The target is a DeoR/GlpR family DNA-binding transcription regulator from Erysipelotrichaceae, possibly just one domain of it.

Target sequence: RKLASQRKNINLDAKKNIAKKAINIIEPGDIIFLDISTSSIEMAKLLINEQKPMMVITNMLEVINILVSSNINVIFIGGELDYGHDGFVGSLTNQMIDGFRFDKAFLGVVGVDINDNSVMTYMPADAQTKKLVLSHSKETYMLCESEKFNQIGNYQYAKIDDFYGLICDKDLSLGLHKELKQYDIKVIE

Starting binder sequence: SKAEAYLEKKLKTVPEEYKPIVKSALDAYRKIKKLRGDDDDDDEEFDKKFKKLVENQLDFYKKLNS

Structure prediction before any mutation:
Amino acid sequence: RKLASQRKNINLDAKKNIAKKAINIIEPGDIIFLDISTSSIEMAKLLINEQKPMMVITNMLEVINILVSSNINVIFIGGELDYGHDGFVGSLTNQMIDGFRFDKAFLGVVGVDINDNSVMTYMPADAQTKKLVLSHSKETYMLCESEKFNQIGNYQYAKIDDFYGLICDKDLSLGLHKELKQYDIKVIE
Amino acid sequence: SKAEAYLEKKLKTVPEEYKPIVKSALDAYRKIKKLRGDDDDDDEEFDKKFKKLVENQLDFYKKLNS
């Protein structure tokens, strides 16, 4: 399994496209969550230049590193570092998240199994954290590169229809649209 | 660095309930400084902003608990 830090340059154009779409969804005054994901890095890079007011809450170190020098109001969620030192997970992290309510959350994936209705991540502690963020958010967006549909992962954190919306780097094929219609999720194109 | 010394002192002086927040900030600072390297021209400005981020976050949690 590859860590977010090892994957950040893989399929970079797709991550940039996803980030551009995601930024357009943020409304002035939103409190948003950015998780441990490579798409969060690309979102953070774009947010540096954003003029609309917002609060960004994150458990990812690289997002903190990017945004600390910006004018954006950033709150990081600490705890214990994950295996790859990409960000914070564990019981303290989850305890701190429990006190927040998010307008929007943007959550990455390792894979999405459409037939099994499964959205997966890279480790169990991260799955617990993402699941909590999802349950504390008004609108949760799945950030999914087109190549990750039907990729096998080991740690499920949600069902597809737990998300408000899906953001993909490319317009989905007709076949994929048909497969996803069985779930209550908006496809953002 | 002055930011690291600030955080180490803060870790000793804050109430027990906030020590995990400060410990996490110190761990984050050290990892981020490794990512940025030794010769970053923005080191003093970064340190100032990081200290302010930690102080704002401590104030936020104090209000959350009140």

All structures and binding outcomes here are computed predictions, not measurements.

## Trial 1: Lys31Leu

Lys31, in the binder's second helix, lies against target Leu61 and Leu81 and hydrogen-bonds to target His85. The binder with Lys31Leu should bind about as avidly as the parent sequence (the best design so far), which stays unchanged. Leucine keeps both leucine contacts but loses His85, suggesting that this hydrogen bond is dispensable.

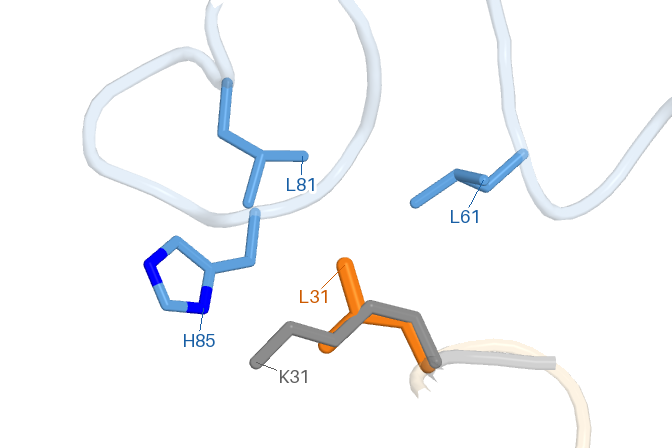
Lys31Leu with the old side chain in gray, the new one in orange, and target Leu61, Leu81 and His85 in blue. These views use one predicted model apiece and draw its polar contacts as dashes; only those that persist from model to model count as bonds in the text.

## Trial 2: Ser24Ile/Lys49Leu

Binder Ser24, in helix 2, sits against target Gly78 and hydrogen-bonds to the Gly79 backbone. Lys49, in helix 3, bonds to the backbone of target Ser69. Together the swaps are predicted to hurt binding badly, and are dropped.

Ile24 touches target Phe76, Gly78 and Leu92, and Leu49 still meets Ser69, but neither side chain can hydrogen-bond. The binder also loses its hold on target His85. Isoleucine may be too bulky beside the glycine loop, though either swap could be responsible.

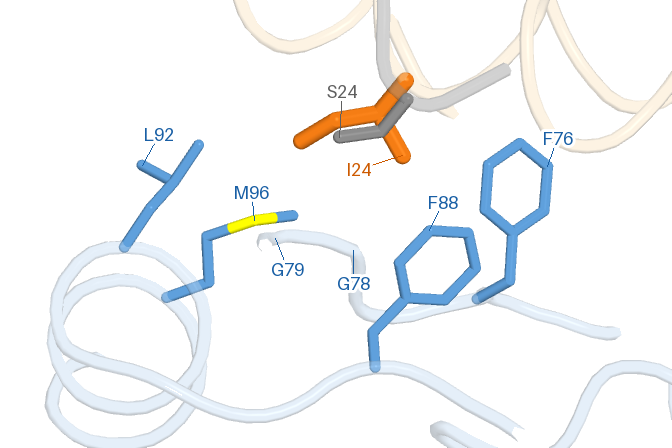
Ser24Ile with target Phe76, Gly78, Gly79, Phe88, Leu92 and Met96.

## Trial 3: Ile32Arg

Binder Ile32, in helix 2, nestles against Leu61, Ile64 and Asn65 on a target helix. Predicted binding under Ile32Arg is severely impaired, so isoleucine stays. The model can no longer place the binder reliably, probably because a long, charged side chain is costly to bury in this largely nonpolar patch.

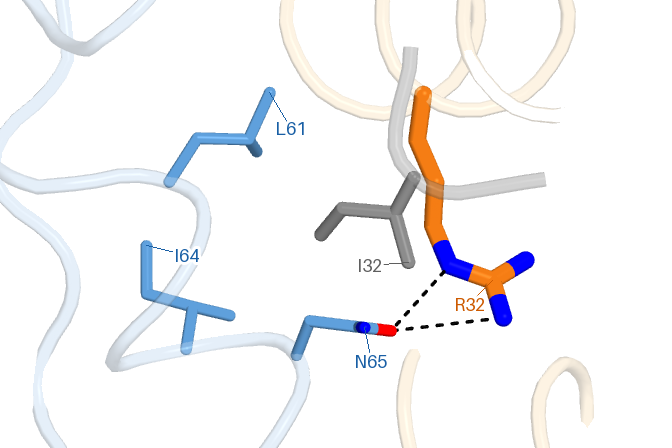
Ile32Arg with target Leu61, Ile64 and Asn65.

## Trial 4: Ala28Glu/Phe46Ala

Binder Ala28, in helix 2, touches target Phe88, while Phe46, in helix 3, covers target Val68. With both swaps the binder should bind far less avidly than the parent sequence, and neither is kept. No dependable binding arrangement emerges. Glutamate may force a charge into a tight aromatic contact, and alanine may leave Val68 less covered, but the two effects cannot be separated.

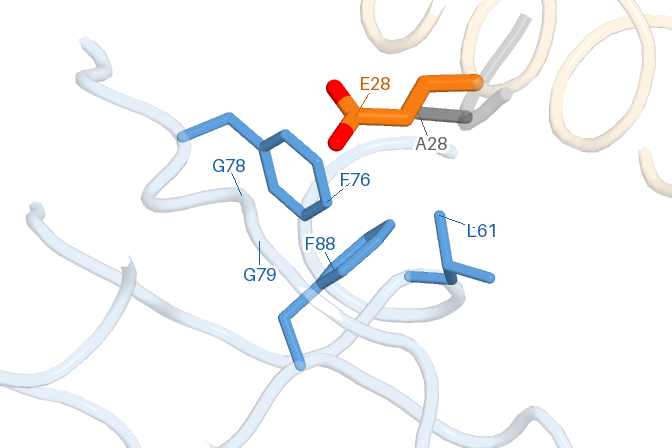
Ala28Glu with target Leu61, Phe76, Gly78, Gly79 and Phe88.

## Trial 5: Gln57Glu

Binder Gln57, in helix 3, lies along Ile75 and Phe76 of a target strand and hydrogen-bonds to the Phe76 backbone. In the prediction Gln57Glu neither helps nor hurts binding, and it is not adopted.

Glu57 bonds to the backbone of target Gly78 instead. Helix 2 trades contacts too, with binder Ala28 replacing Ala25 against target Phe76. One backbone bond seems able to stand in for another.

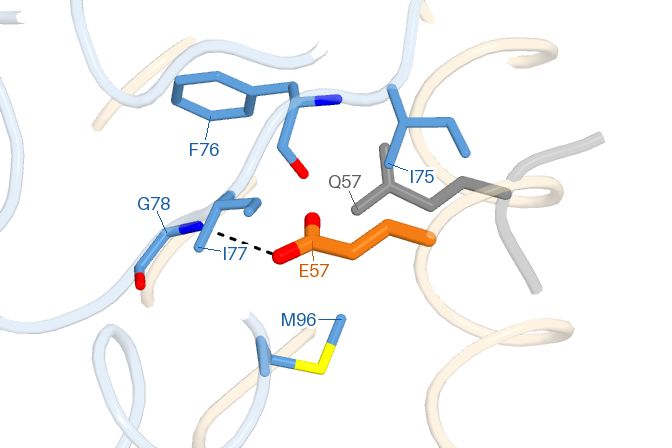
Gln57Glu with target Ile75, Phe76, Ile77, Gly78 and Met96.

## Trial 6: Phe50Ile

Binder Phe50, in helix 3, rests on target Val68. Computed binding under Phe50Ile is heavily impaired, and phenylalanine remains. Ile50 only grazes Val68, a small change for so large a drop. The shorter, branched side chain may also support the binder's own helices less well.

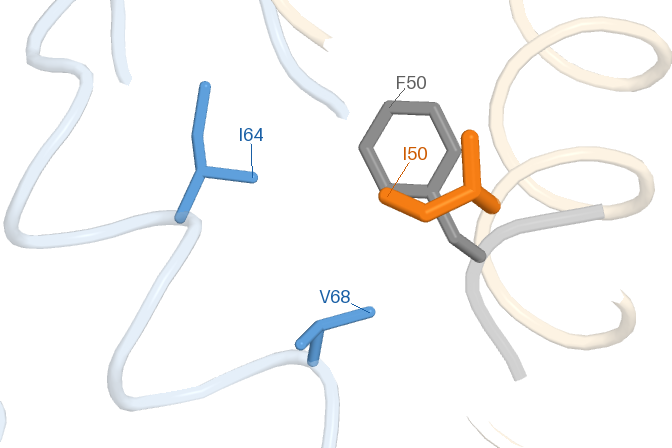
Phe50Ile with target Ile64 and Val68.

## Trial 7: Lys31Glu/Phe60Ala

Binder Lys31 contacts target Leu61, Leu81 and His85, and Phe60, late in helix 3, contacts target Ile75 and Phe100. The binder with Lys31Glu/Phe60Ala should bind more avidly than the parent sequence, and it becomes the new parent.

Glu31 keeps all three partners, including the hydrogen bond to His85. Ala60 retains Ile75, while binder Leu64 now reaches target Gly99 and Phe100. Binder Leu35 gains target Leu61, and Phe50 eases away from target Val68. Removing the ring may let the end of helix 3 settle closer, or glutamate may suit the histidine better; neither swap is tested alone.

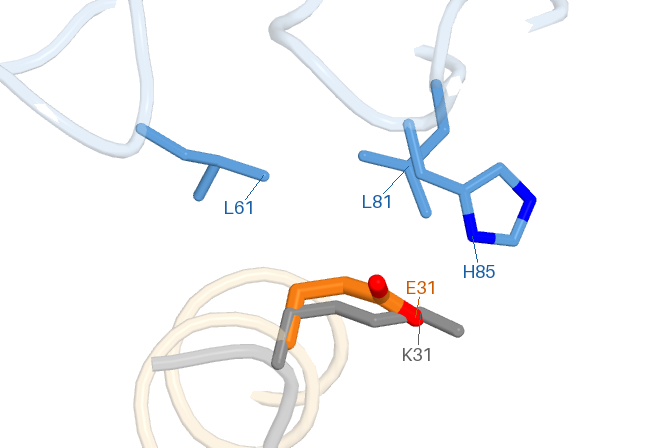
Lys31Glu with target Leu61, Leu81 and His85.

## Trial 8: Leu35Asn/Arg36His

In binder helix 2, Leu35 touches target Leu61 and Arg36 hydrogen-bonds to target Asn65. The pair of swaps is predicted to hurt binding and is discarded.

Asn35 makes no lasting contact, whereas His36 bonds to both Glu62 and Asn65 of the target. The extra polar bond may not repay the lost nonpolar contact, and asparagine is also a poorer helix former than leucine.

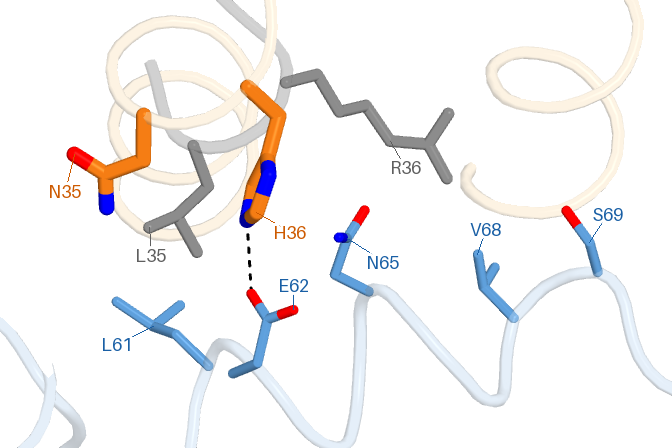
Leu35Asn/Arg36His with target Leu61, Glu62, Asn65, Val68 and Ser69.

## Trial 9: Pro20Glu/Phe50Met

In the parent sequence, Pro20 of helix 2 just brushes target Leu92, and Phe50 is equally marginal at target Val68. Predicted binding under Pro20Glu/Phe50Met is preserved, and the parent stands.

Both new side chains meet those partners more fully, but binder Leu64 loses target Phe100 and gains Met96. Flexible, unbranched methionine may fill the space at position 50 better than isoleucine did, although the background now differs.

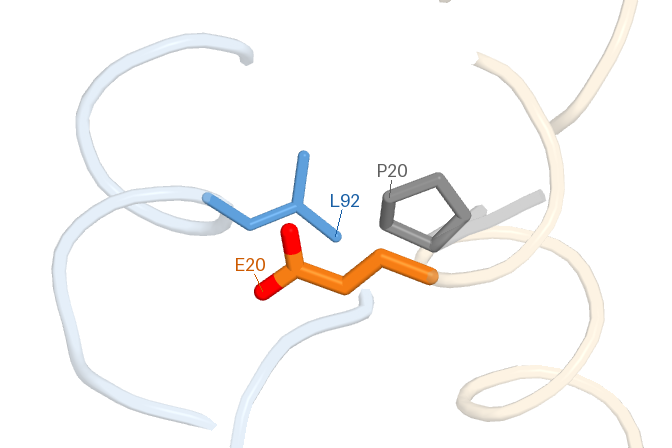
Pro20Glu with target Leu92.

## Trial 10: Ser24Asp/Ile32Met

Binder Ser24 lies against target Gly78 and Gly79, and Ile32 against target Leu61, Ile64 and Asn65. The doubly swapped binder should bind far less avidly than the parent sequence, so it is set aside. Its position on the target becomes uncertain. A charge pressed against the glycine loop is a plausible cause, but methionine may contribute.

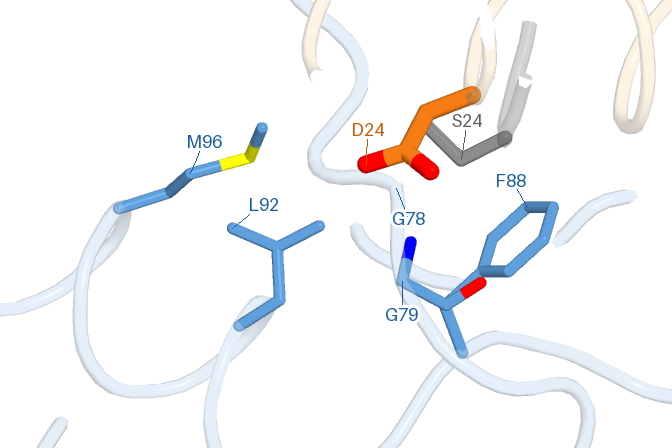
Ser24Asp with target Gly78, Gly79, Phe88, Leu92 and Met96.

## Trial 11: Gln57Thr

Binder Gln57 touches target Phe76 and hydrogen-bonds to its backbone. Gln57Thr helps predicted binding and joins the parent sequence.

Thr57 keeps the bond and adds contact with target Ile75. Binder Ser24 gains target Phe76 and Phe88, and Phe50 returns to target Val68, although Leu35 leaves target Leu61. Threonine offers a hydroxyl for the backbone and a methyl for nonpolar neighbors, and its shortness probably lets both helices sit more snugly.

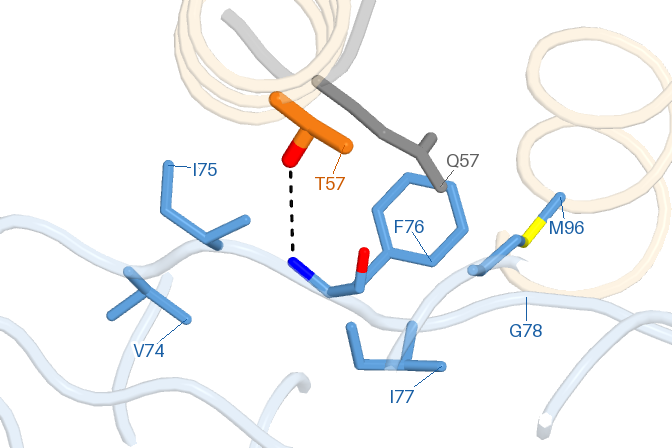
Gln57Thr with target Val74, Ile75, Phe76, Ile77, Gly78 and Met96.

## Trial 12: Lys49Ala

Binder Lys49 now lies across target Val68 and Ser69. Computed binding under Lys49Ala is preserved, and the swap is not taken up. Alanine still touches Val68 but falls short of Ser69. The long chain and its charge seem to add little, which hints that Ser24Ile was the more damaging swap in trial 2.

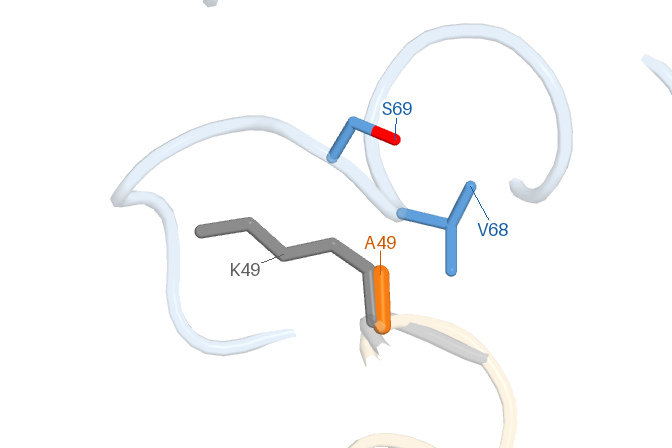
Lys49Ala with target Val68 and Ser69.

## Trial 13: Lys9Asp/Tyr61Gln

Binder Lys9, in helix 1, has no regular partner on the target, while Tyr61, in helix 3, leans on target Met96 and Phe100. With Lys9Asp/Tyr61Gln the binder should bind about as avidly as the parent sequence, which is retained.

Asp9 also stays off the interface. Gln61 loses Phe100 but touches Met96 and hydrogen-bonds to its backbone, perhaps compensating for the missing ring.

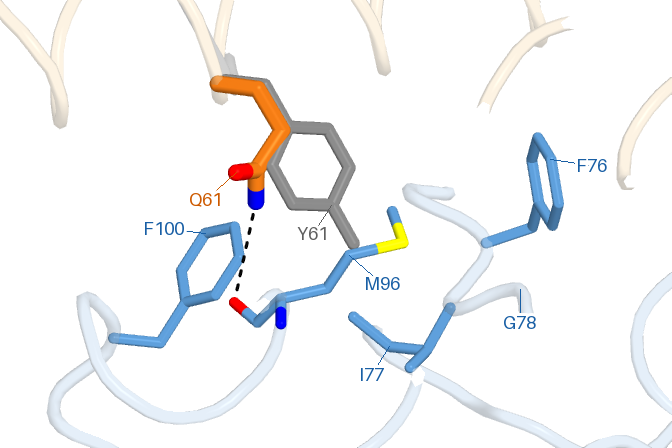
Tyr61Gln with target Phe76, Ile77, Gly78, Met96 and Phe100.

## Trial 14: Ile32Leu/Leu53Asn

Binder Ile32 contacts target Ile64 and Asn65, and Leu53, in helix 3, fits among target Val68, Val74 and Phe76. The combination hurts modelled binding and is not carried forward.

Leu32 shifts from Ile64 to Leu61. Asn53 keeps Val68 and bonds to the Val74 backbone but loses Phe76, and binder Ser24 and Asp27 pull away from target Phe88. A polar amide probably suits this greasy patch poorly, though the altered shape at position 32 may also cost something.

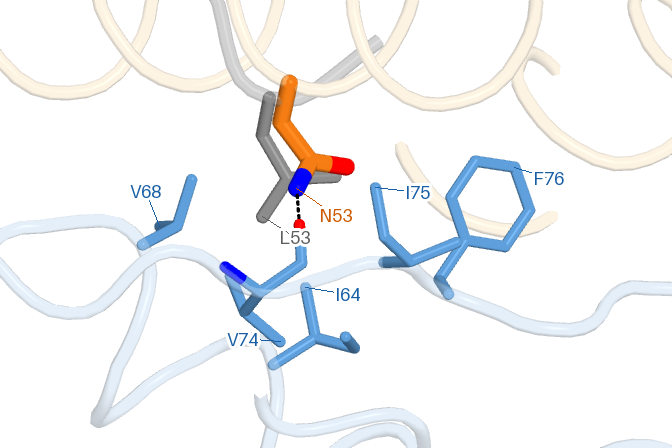
Leu53Asn with target Ile64, Val68, Val74, Ile75 and Phe76.

## Trial 15: Tyr61Gln

Binder Tyr61, the neighbor of target Met96 and Phe100, is now replaced on its own. Predicted binding under Tyr61Gln is preserved, and the parent sequence keeps its tyrosine. Glutamine again trades Phe100 for a backbone bond to Met96, and binder Ala60 slips off target Ile75. The match with trial 13 suggests that Lys9Asp did little.

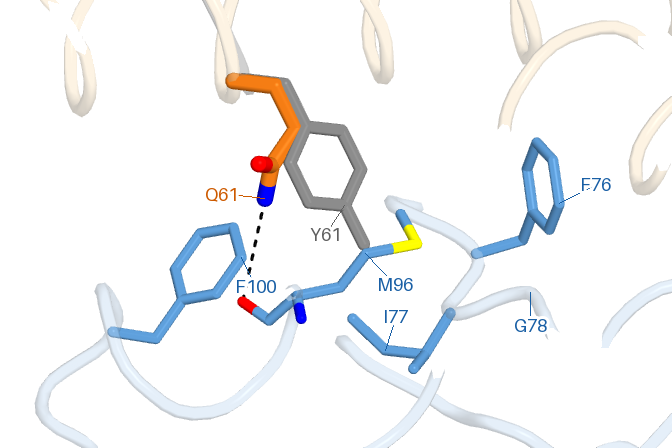
Tyr61Gln with target Phe76, Ile77, Gly78, Met96 and Phe100.

## Trial 16: Ile21Leu

Binder Ile21, early in helix 2, touches target Met96. The binder with Ile21Leu should bind about as avidly as the parent sequence, so nothing is carried forward. Leucine keeps Met96 and also reaches target Phe76. That ring already has several binder partners, so another may add little.

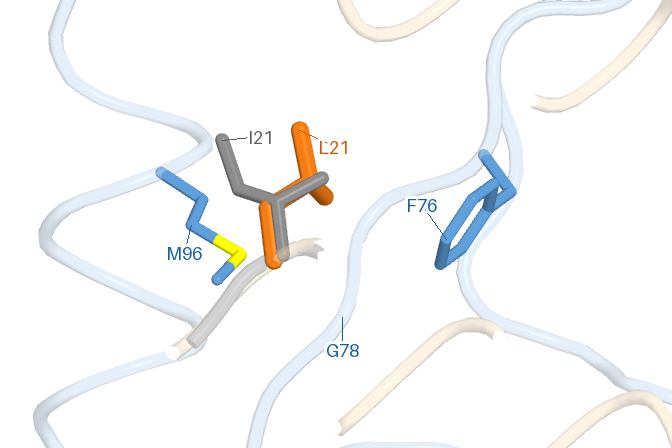
Ile21Leu with target Phe76, Gly78 and Met96.

## Trial 17: Ile32Met/Tyr61Lys

Binder Ile32 meets target Ile64 and Asn65, and Tyr61 meets target Met96 and Phe100. These swaps are predicted to hurt binding, and both are dropped.

Met32 keeps the same partners, but Lys61 finds no stable ones, and binder Asp27 loses target Phe88. Unlike glutamine, lysine seems to offer nothing in return for the ring, though methionine may share the blame. Since this binder still docks with Met32, Ser24Asp looks the likelier cause of the collapse in trial 10.

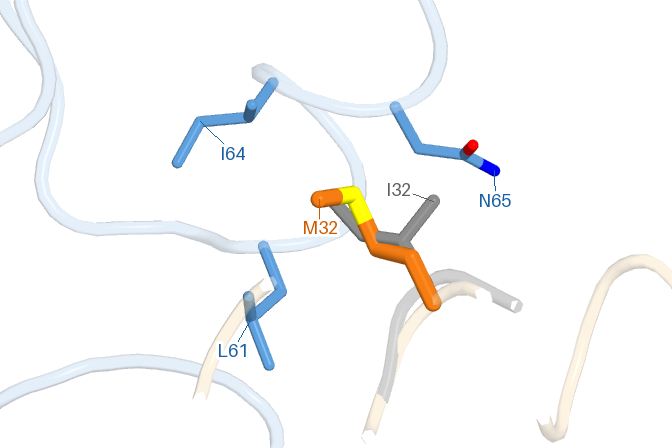
Ile32Met with target Leu61, Ile64 and Asn65.

## Trial 18: Glu31His/Leu53Met

Binder Glu31 touches target Leu61 and Leu81 and bonds to His85, while Leu53 contacts target Val68, Val74 and Phe76. Computed binding under Glu31His/Leu53Met is preserved, leaving the parent sequence in place.

His31 reproduces the glutamate's contacts, and Met53 keeps the leucine's and adds target Ile64. Binder Asn56 gains a hydrogen bond to target Asn73, but Ser24 and Asp27 lose contact with target Phe76 and Phe88, respectively. Gains and losses appear to cancel.

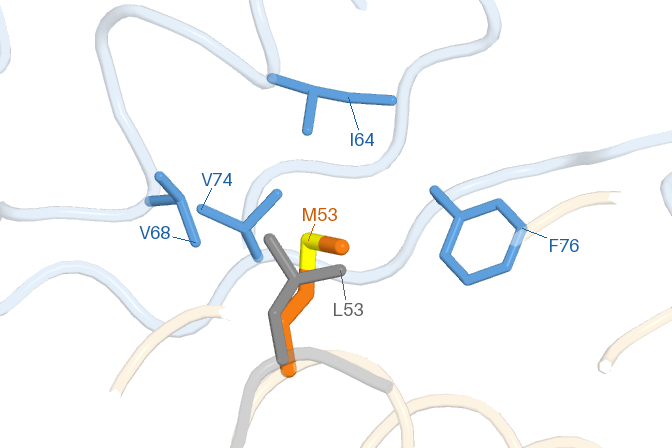
Leu53Met with target Ile64, Val68, Val74 and Phe76.

## The final design

The best design carries Lys31Glu/Gln57Thr/Phe60Ala. It is predicted to bind far better than the starting binder, with a confidently modelled interface.

Final binder sequence: SKAEAYLEKKLKTVPEEYKPIVKSALDAYREIKKLRGDDDDDDEEFDKKFKKLVENTLDAYKKLNS

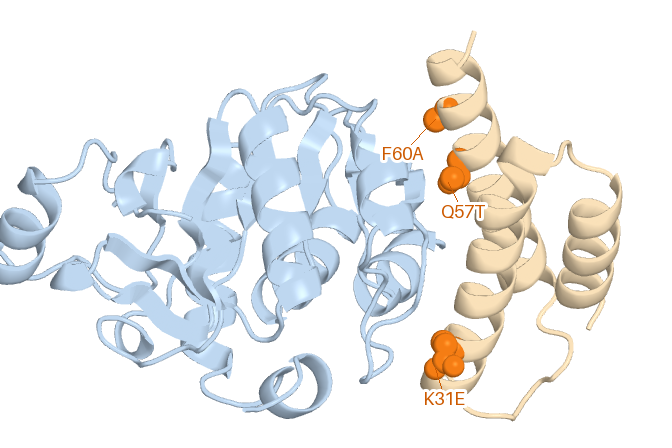
The final complex, with the target in pale blue, the binder in pale orange, and side chains that differ from the start as orange spheres.

## What this target wants

The predictions favor a close, mostly nonpolar fit of binder helices 2 and 3, secured by hydrogen bonds to the target backbone. In helix 2 they favor small residues at positions 24 and 28, facing target Gly78, Gly79 and Phe88, and isoleucine at 32, against target Ile64 and Asn65. In helix 3 they favor large hydrophobic residues at 46, 50 and 53 around target Val68, and threonine at 57 to bond to the target's Phe76 backbone. Alanine at 60, favored together with glutamate at 31, appears to leave room for binder Leu64 to reach target Phe100.

Binder positions 21, 31 and 49 look more forgiving, and position 61 accepts tyrosine or glutamine, both of which reach target Met96. The clearest swaps to avoid are Ile32Arg and Phe50Ile. On evidence from paired swaps only, the predictions also disfavor bulk or charge at 24 and 28, alanine at 46, asparagine at 35 or 53, and lysine at 61.